# Tuning a nanobody against a bacterial acetyltransferase family protein

An aspartate stands out at this site, a negative charge on a helix right beside a leucine and an isoleucine. The site belongs to a bacterial acetyltransferase family protein, and the binder is a 126-residue nanobody. Nothing here is measured: every structure and every effect on binding is a prediction.

Target sequence: MNLKIEIVNTQKAIDTCIDIRRQVFIVEQNVSPEEEADDLESIATHFLAYVDEIPAGTARLVKINNNLAQIGMVAVLKDHRNKNIGKLLMKEVISHAEKTGIKYLILGSQSYVVGFYEKFGFKAYGKEFADAGIPHYMMRLELCEAGMSKQKLFISVL

Starting nanobody: QVQLQESGGGLVQAGGSLRLSCAASGSNFIVLIMGWYRQAPGKEREFVAGIRLRGKTNYADSVKGRFTISRDNAKNTVYLQMNSLKPEDTAVYYCAVKAYVVPPGGGSGPKILDYWGQGTQVTVSS

Structure prediction before any mutation:
Amino acid sequence: MNLKIEIVNTQKAIDTCIDIRRQVFIVEQNVSPEEEADDLESIATHFLAYVDEIPAGTARLVKINNNLAQIGMVAVLKDHRNKNIGKLLMKEVISHAEKTGIKYLILGSQSYVVGFYEKFGFKAYGKEFADAGIPHYMMRLELCEAGMSKQKLFISVL
Amino acid sequence: QVQLQESGGGLVQAGGSLRLSCAASGSNFIVLIMGWYRQAPGKEREFVAGIRLRGKTNYADSVKGRFTISRDNAKNTVYLQMNSLKPEDTAVYYCAVKAYVVPPGGGSGPKILDYWGQGTQVTVSS
């Protein structure tokens, strides 16, 4: 089994990412994405995961400002789950954000999935809220400065 | 979250020009669409011009060829260059912004929200 994650820049590959999101969120989970997000897609960094050269999962990174980016649209096709694709996507997204100088990553997590993101160091903040009828938390990860490990930085910010 | 500051209105003779500006400020937002609407006394507010994040523009038929919209994404500022002004262009011009906003304290996810300026008067005398 050959697993590969890449950042994709062609419209055809971005459309593949969007199709995976549609299958996972709309078809499987009955969650309707916002249609006005087309402009976000044009400025986002898109990650596409392959299993044996077949598209299997995706994630999106949107830079909000110089210090803050949002991870979103993390989706793995049902037939490809339990292959650590979600973990690999998160590692690649976090690595890319570190290399590009982002200081904070945020995401919205369904409440029952919070444990998955905690394994990468994300912490829930604020109170639980409903999004499309599903309980969620916002979660945040502070990134280390380039060239420093997290174990050497015991920064308790805020 | 997002505050809008309009400028550039005033009184001008027919055939003249004005340039409107609108700057969006705040924290943790992306401006997706910027534009202007206008409202003449006794009339409904109407669309004038809009510009998307990557520069696609749209104009009302009544202003095509005379008005030019542009944006500076680094400053979150939109401009409306109004040339060949006519008395029927007299109105209050409102900046409108559609923004992707990240609430700072959690408790809700990012939202797409609409914001409106307070309006600036444009008066075109004959």

Numbering is sequential along each chain, with no antibody scheme. The aspartate is target D39, which forms a salt bridge with R52 in the nanobody's CDR2. CDR1 lies against target L40, I43 and I64, while CDR3 stretches from L40 across to M138. Mutations are always in the nanobody, and each candidate is built on and compared with the working design, the best so far.

## 1. Position 30

According to the structural model, I to L at position 30 leaves binding essentially unaffected. In CDR1, isoleucine touches target I43 and I64. Leucine keeps only I43, which binder R54 now also touches, perhaps compensating. The working design keeps I30.

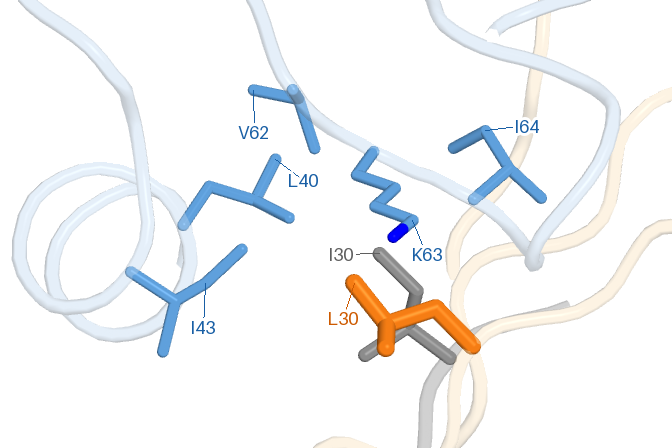
I to L at position 30 near target I43 and I64, with the old side chain gray, the new one orange and target residues blue. The close-ups each come from a single predicted structure, whose polar contacts are dashed; the text counts only contacts that most of the models share.

## 2. Positions 32 and 106

Should L to N at position 32 and G to Y at position 106 be adopted, the target is predicted to be held far more weakly. The model cannot place this candidate reliably. Asparagine puts a polar group where leucine met target L40, and tyrosine adds bulk where glycine skimmed target Y125, G126 and M138. Either could be responsible, and both are dropped.

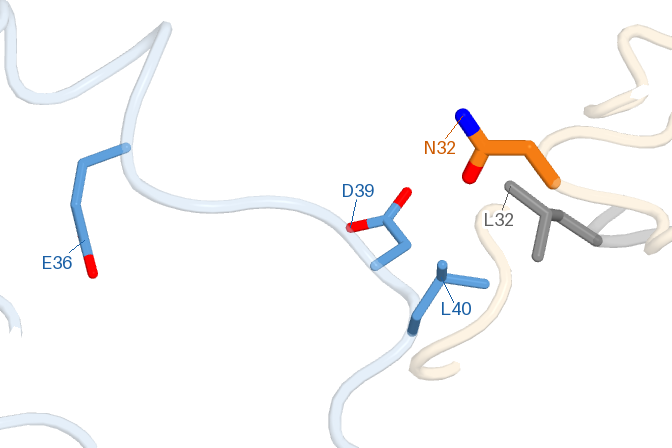
L to N at position 32, with target E36, D39 and L40.

## 3. Position 54

R to K at position 54 is predicted to be neutral for binding. Both long, positive side chains rest on target S42, so this CDR2 contact apparently does not need arginine specifically. R54 stays.

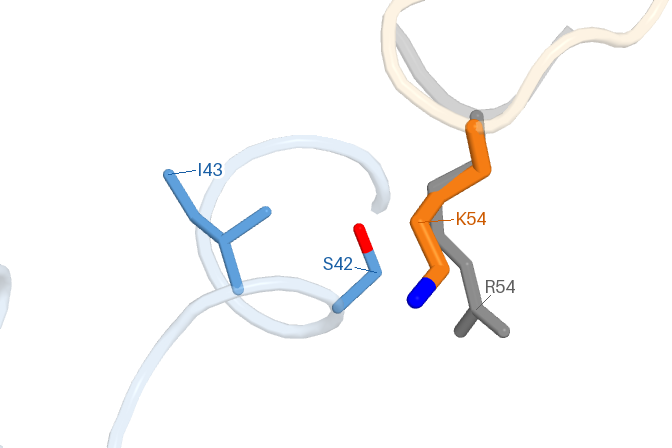
R to K at position 54, with target S42 and I43.

## 4. Position 109

With G to L at position 109, predicted affinity rises. Glycine in CDR3 only grazes target F129 and M138, whereas leucine settles against F129 and D131. Covering an aromatic ring with a nonpolar side chain is the likely gain. L109 joins the working design.

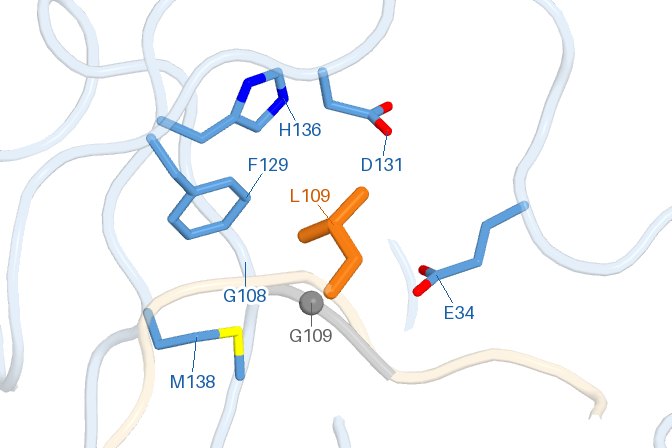
G to L at position 109, with target F129, D131 and M138.

## 5. Positions 53 and 100

According to the model, L to F at position 53 with Y to G at position 100 sharply decreases binding. F53 still touches target I43, but glycine gives up tyrosine's packing on target L40 and I64 and its hydrogen bond to Q70.

The nanobody shifts, making some new contacts but pulling its L109 off target F129 and D131, and its P110 off M138. Losing the tyrosine is the likelier cause, though it is not isolated here. Neither mutation is kept.

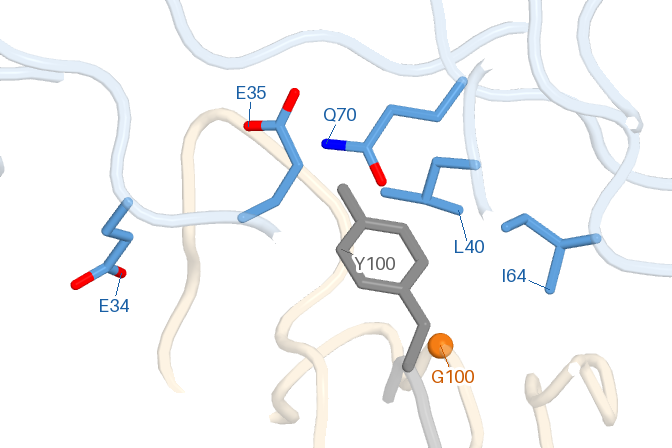
Y to G at position 100, with target L40, I64 and Q70.

## 6. Positions 33 and 53

Adopt I to K at position 33 and L to I at position 53, and the target is expected to be held more tightly. I53 retains the contact with target I43 and adds D39, suggesting that its branching fits the helix better. K33 makes no lasting contact, where isoleucine brushed D39, so there is no salt bridge to credit. Their shares cannot be separated here, and both enter the working design.

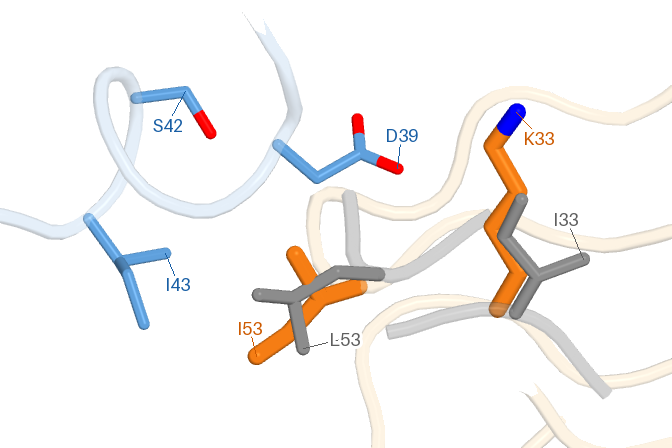
L to I at position 53 and I to K at position 33, with target D39, S42 and I43.

## 7. Position 100

Y to L at position 100 is computed to be unfavorable for binding. Leucine still touches target L40 and I64 but cannot hydrogen-bond to Q70. Binder I112 gains contacts, while I30 loses target I64, and R52 and I53 lose packing on D39. Being hydrophobic is apparently not enough, and tyrosine's reach and hydroxyl probably both matter. Y100 stays.

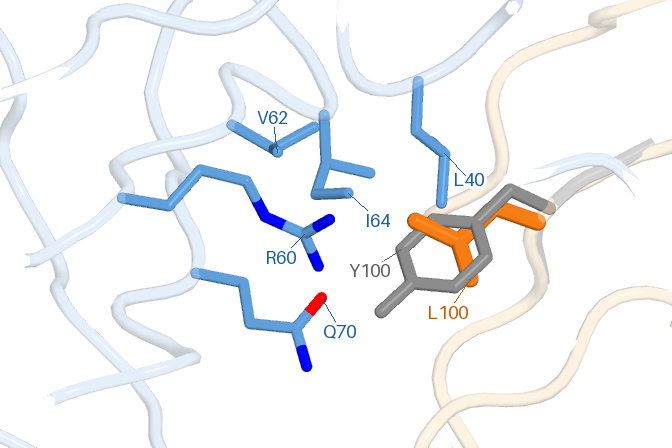
Y to L at position 100, with target L40, I64 and Q70.

## 8. Position 28

For N to A at position 28, predicted affinity stays level. Asparagine hydrogen-bonds to target N65 and leans on L68, and alanine hardly reaches either. That bond may be worth little because water can replace it. The working design keeps N28.

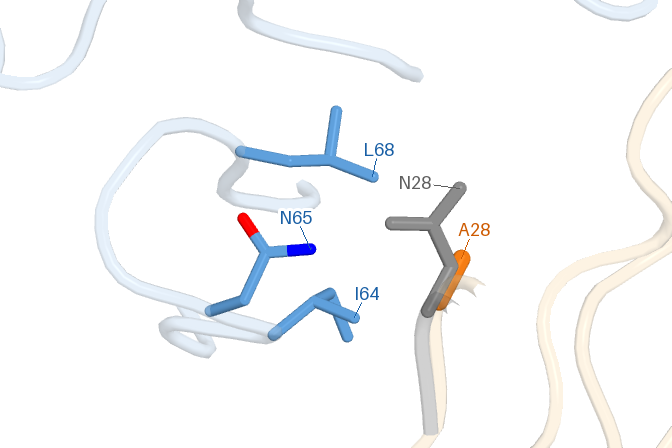
N to A at position 28, with target I64, N65 and L68.

## 9. Position 107

In the structural model, G to N at position 107 makes little difference to binding. Glycine skims target K127, F129 and M138, while asparagine hydrogen-bonds to the K127 backbone. The new bond may only repay the cost of shedding water. The mutation is not carried forward.

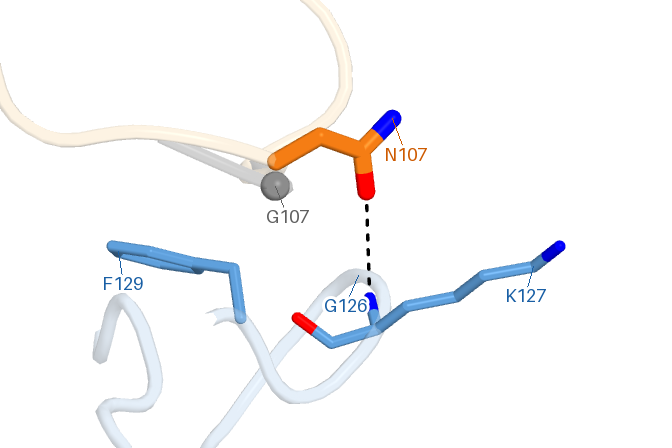
G to N at position 107, with target G126, K127 and F129.

## 10. Positions 105 and 107

Should G to N be adopted at both positions 105 and 107, the target is predicted to be held about equally tightly. N105, like glycine, only brushes target Y125 and G126. N107 bonds to the target's K127 backbone and also packs against that residue. This stretch of CDR3 seems to accept small polar groups without profiting, so the working design is unchanged.

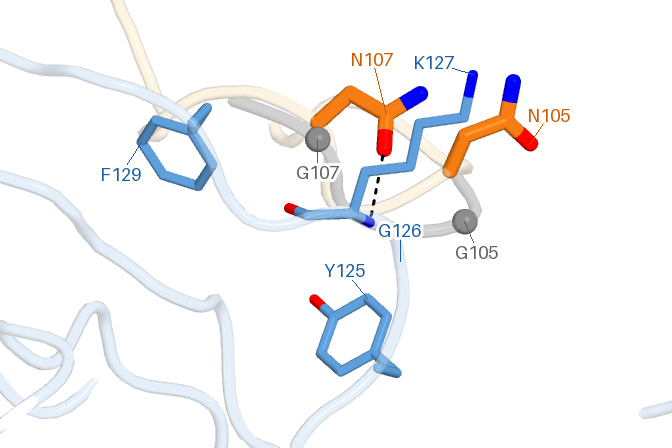
G to N at positions 105 and 107, with target Y125, G126 and K127.

## 11. Positions 30 and 109

I to L at position 30 with L to I at position 109 is modelled as neutral for binding. L30 again keeps target I43 and loses I64. I109 covers target F129 and D131 as leucine does, suggesting that nonpolar bulk matters more there than branching. Neither is kept.

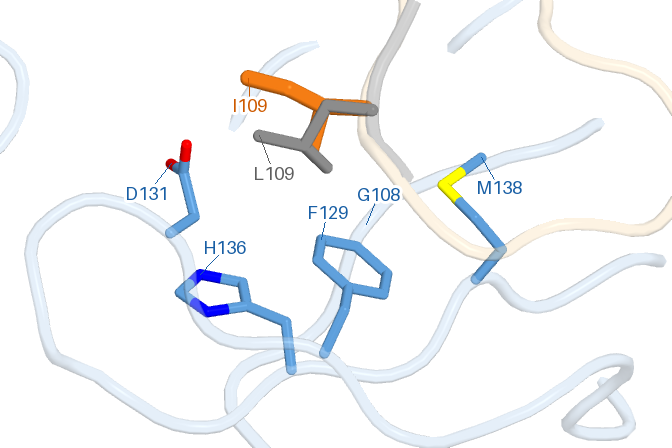
L to I at position 109, with target F129, D131 and M138.

## 12. Positions 33, 105 and 107

With K to I at position 33 and G to N at positions 105 and 107, expected affinity stays level. The asparagines behave as in candidate 10, and I33 again brushes target D39. Since removing lysine makes no evident difference, I53 probably supplied the gain in candidate 6. The working design stands.

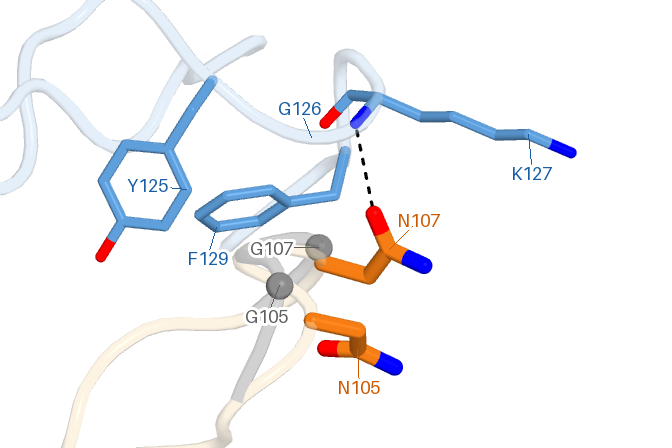
G to N at positions 105 and 107, with target Y125, G126, K127 and F129.

## 13. Positions 30 and 106

According to the model, I to P at position 30 with G to V at position 106 greatly decreases binding. Proline still touches target I43 and I64, and valine meets target G126. However, binder N28 loses target N65 and L68, and binder V102 loses target I106, although L109 gains M138. Both mutations restrict the backbone, so either could distort its loop. Both are discarded.

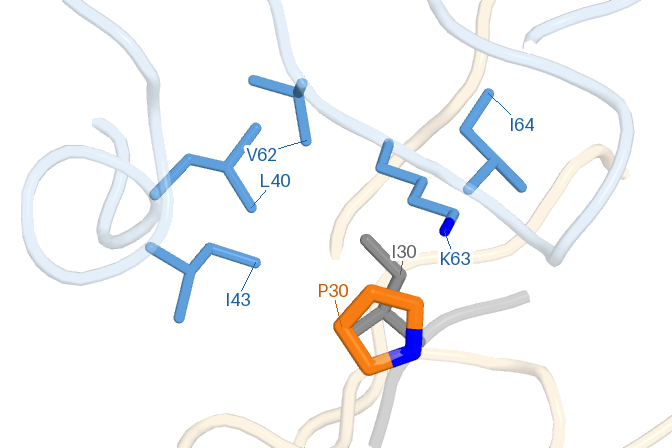
I to P at position 30, with target I43, V62 and I64.

## 14. Positions 100, 107 and 109

Should Y to S at position 100, G to N at position 107 and L to E at position 109 be adopted, the predicted hold on the target is far weaker. No reliable binding arrangement emerges. Serine is probably too short to replace tyrosine, and glutamate would bring a negative charge toward target D131. N107 is tolerated alone, so suspicion falls on the other two. None is kept.

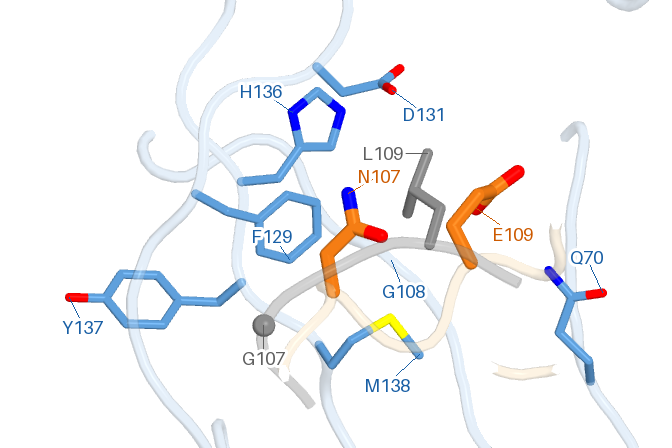
L to E at position 109 and G to N at position 107, laid onto the working design's pose, with target F129, D131 and M138.

## 15. Positions 106 and 109

G to E at position 106 with L to Q at position 109 is predicted to be unfavorable for binding. E106 makes only glancing contact with target Y125 and K127. Q109 touches target G108, F129 and M138 and hydrogen-bonds to D131, so the contacts alone do not explain the decline. Burying a polar amide or losing glycine's flexibility could be the cost. The working design keeps G106 and L109.

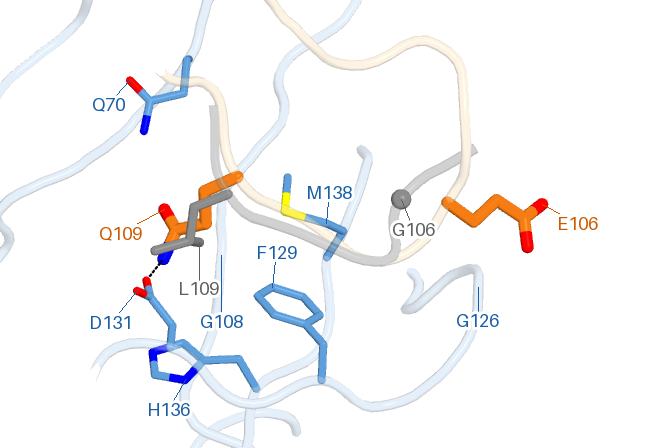
L to Q at position 109 and G to E at position 106, with target G126, F129, D131 and M138.

## 16. Positions 33, 98 and 107

With K to I at position 33, K to E at position 98 and G to N at position 107, predicted affinity rises. I33 brushes target D39, and N107 only skims target G126, K127 and F129. E98, replacing a CDR3 lysine with no stable contact, sits near the like-charged D39, which should be a liability.

The gains appear elsewhere: binder Y100 and the I112 backbone engage target E35, and L109 reaches target G108. CDR3 may be seated better. Candidate 12 hints that E98 is what matters, but no variant isolates it. All three are kept.

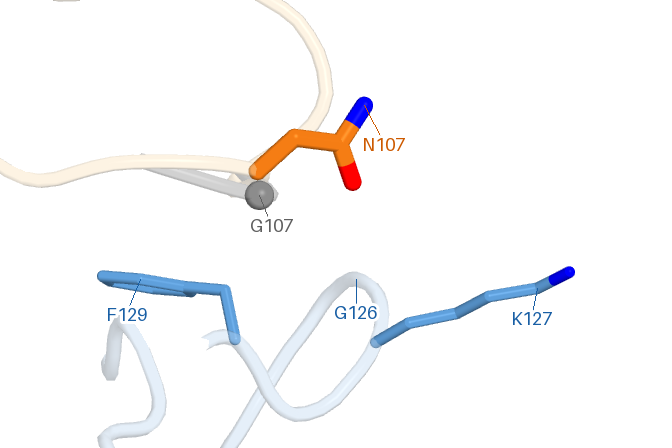
G to N at position 107, with target G126, K127 and F129.

## What this target wants

Candidate 16 is the best overall, with a confidently modelled interface and far better predicted binding than the start. It carries I53, E98, N107 and L109, with position 33 back at isoleucine.

Final nanobody: QVQLQESGGGLVQAGGSLRLSCAASGSNFIVLIMGWYRQAPGKEREFVAGIRIRGKTNYADSVKGRFTISRDNAKNTVYLQMNSLKPEDTAVYYCAVEAYVVPPGGNSLPKILDYWGQGTQVTVSS

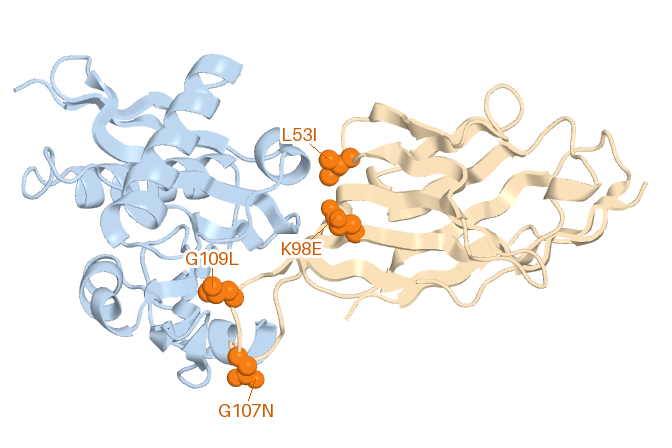
The final complex, with the target pale blue, the nanobody pale orange and side chains that differ from the start as orange spheres.

The predictions favor tyrosine at binder position 100, spanning target L40, V62 and I64 and bonding to Q70, and leucine or isoleucine at 109 against target F129. Along the helix, the favored design sets nonpolar I30, L32 and I53 against target L40 and I43, with R52 paired to D39. Its V102 and P110 cover target I106 and M138, though these two and R52 are never varied.

Binder positions 28, 33, 54, 105 and 107 tolerate the swaps tried, and an extra hydrogen bond does not guarantee a predicted gain. E98 is supported only in its combination.

The predictions argue against shrinking Y100. On the less certain evidence of combined mutations, they also disfavor polar residues at 32 or 109, proline at 30 and replacing the glycine at 106.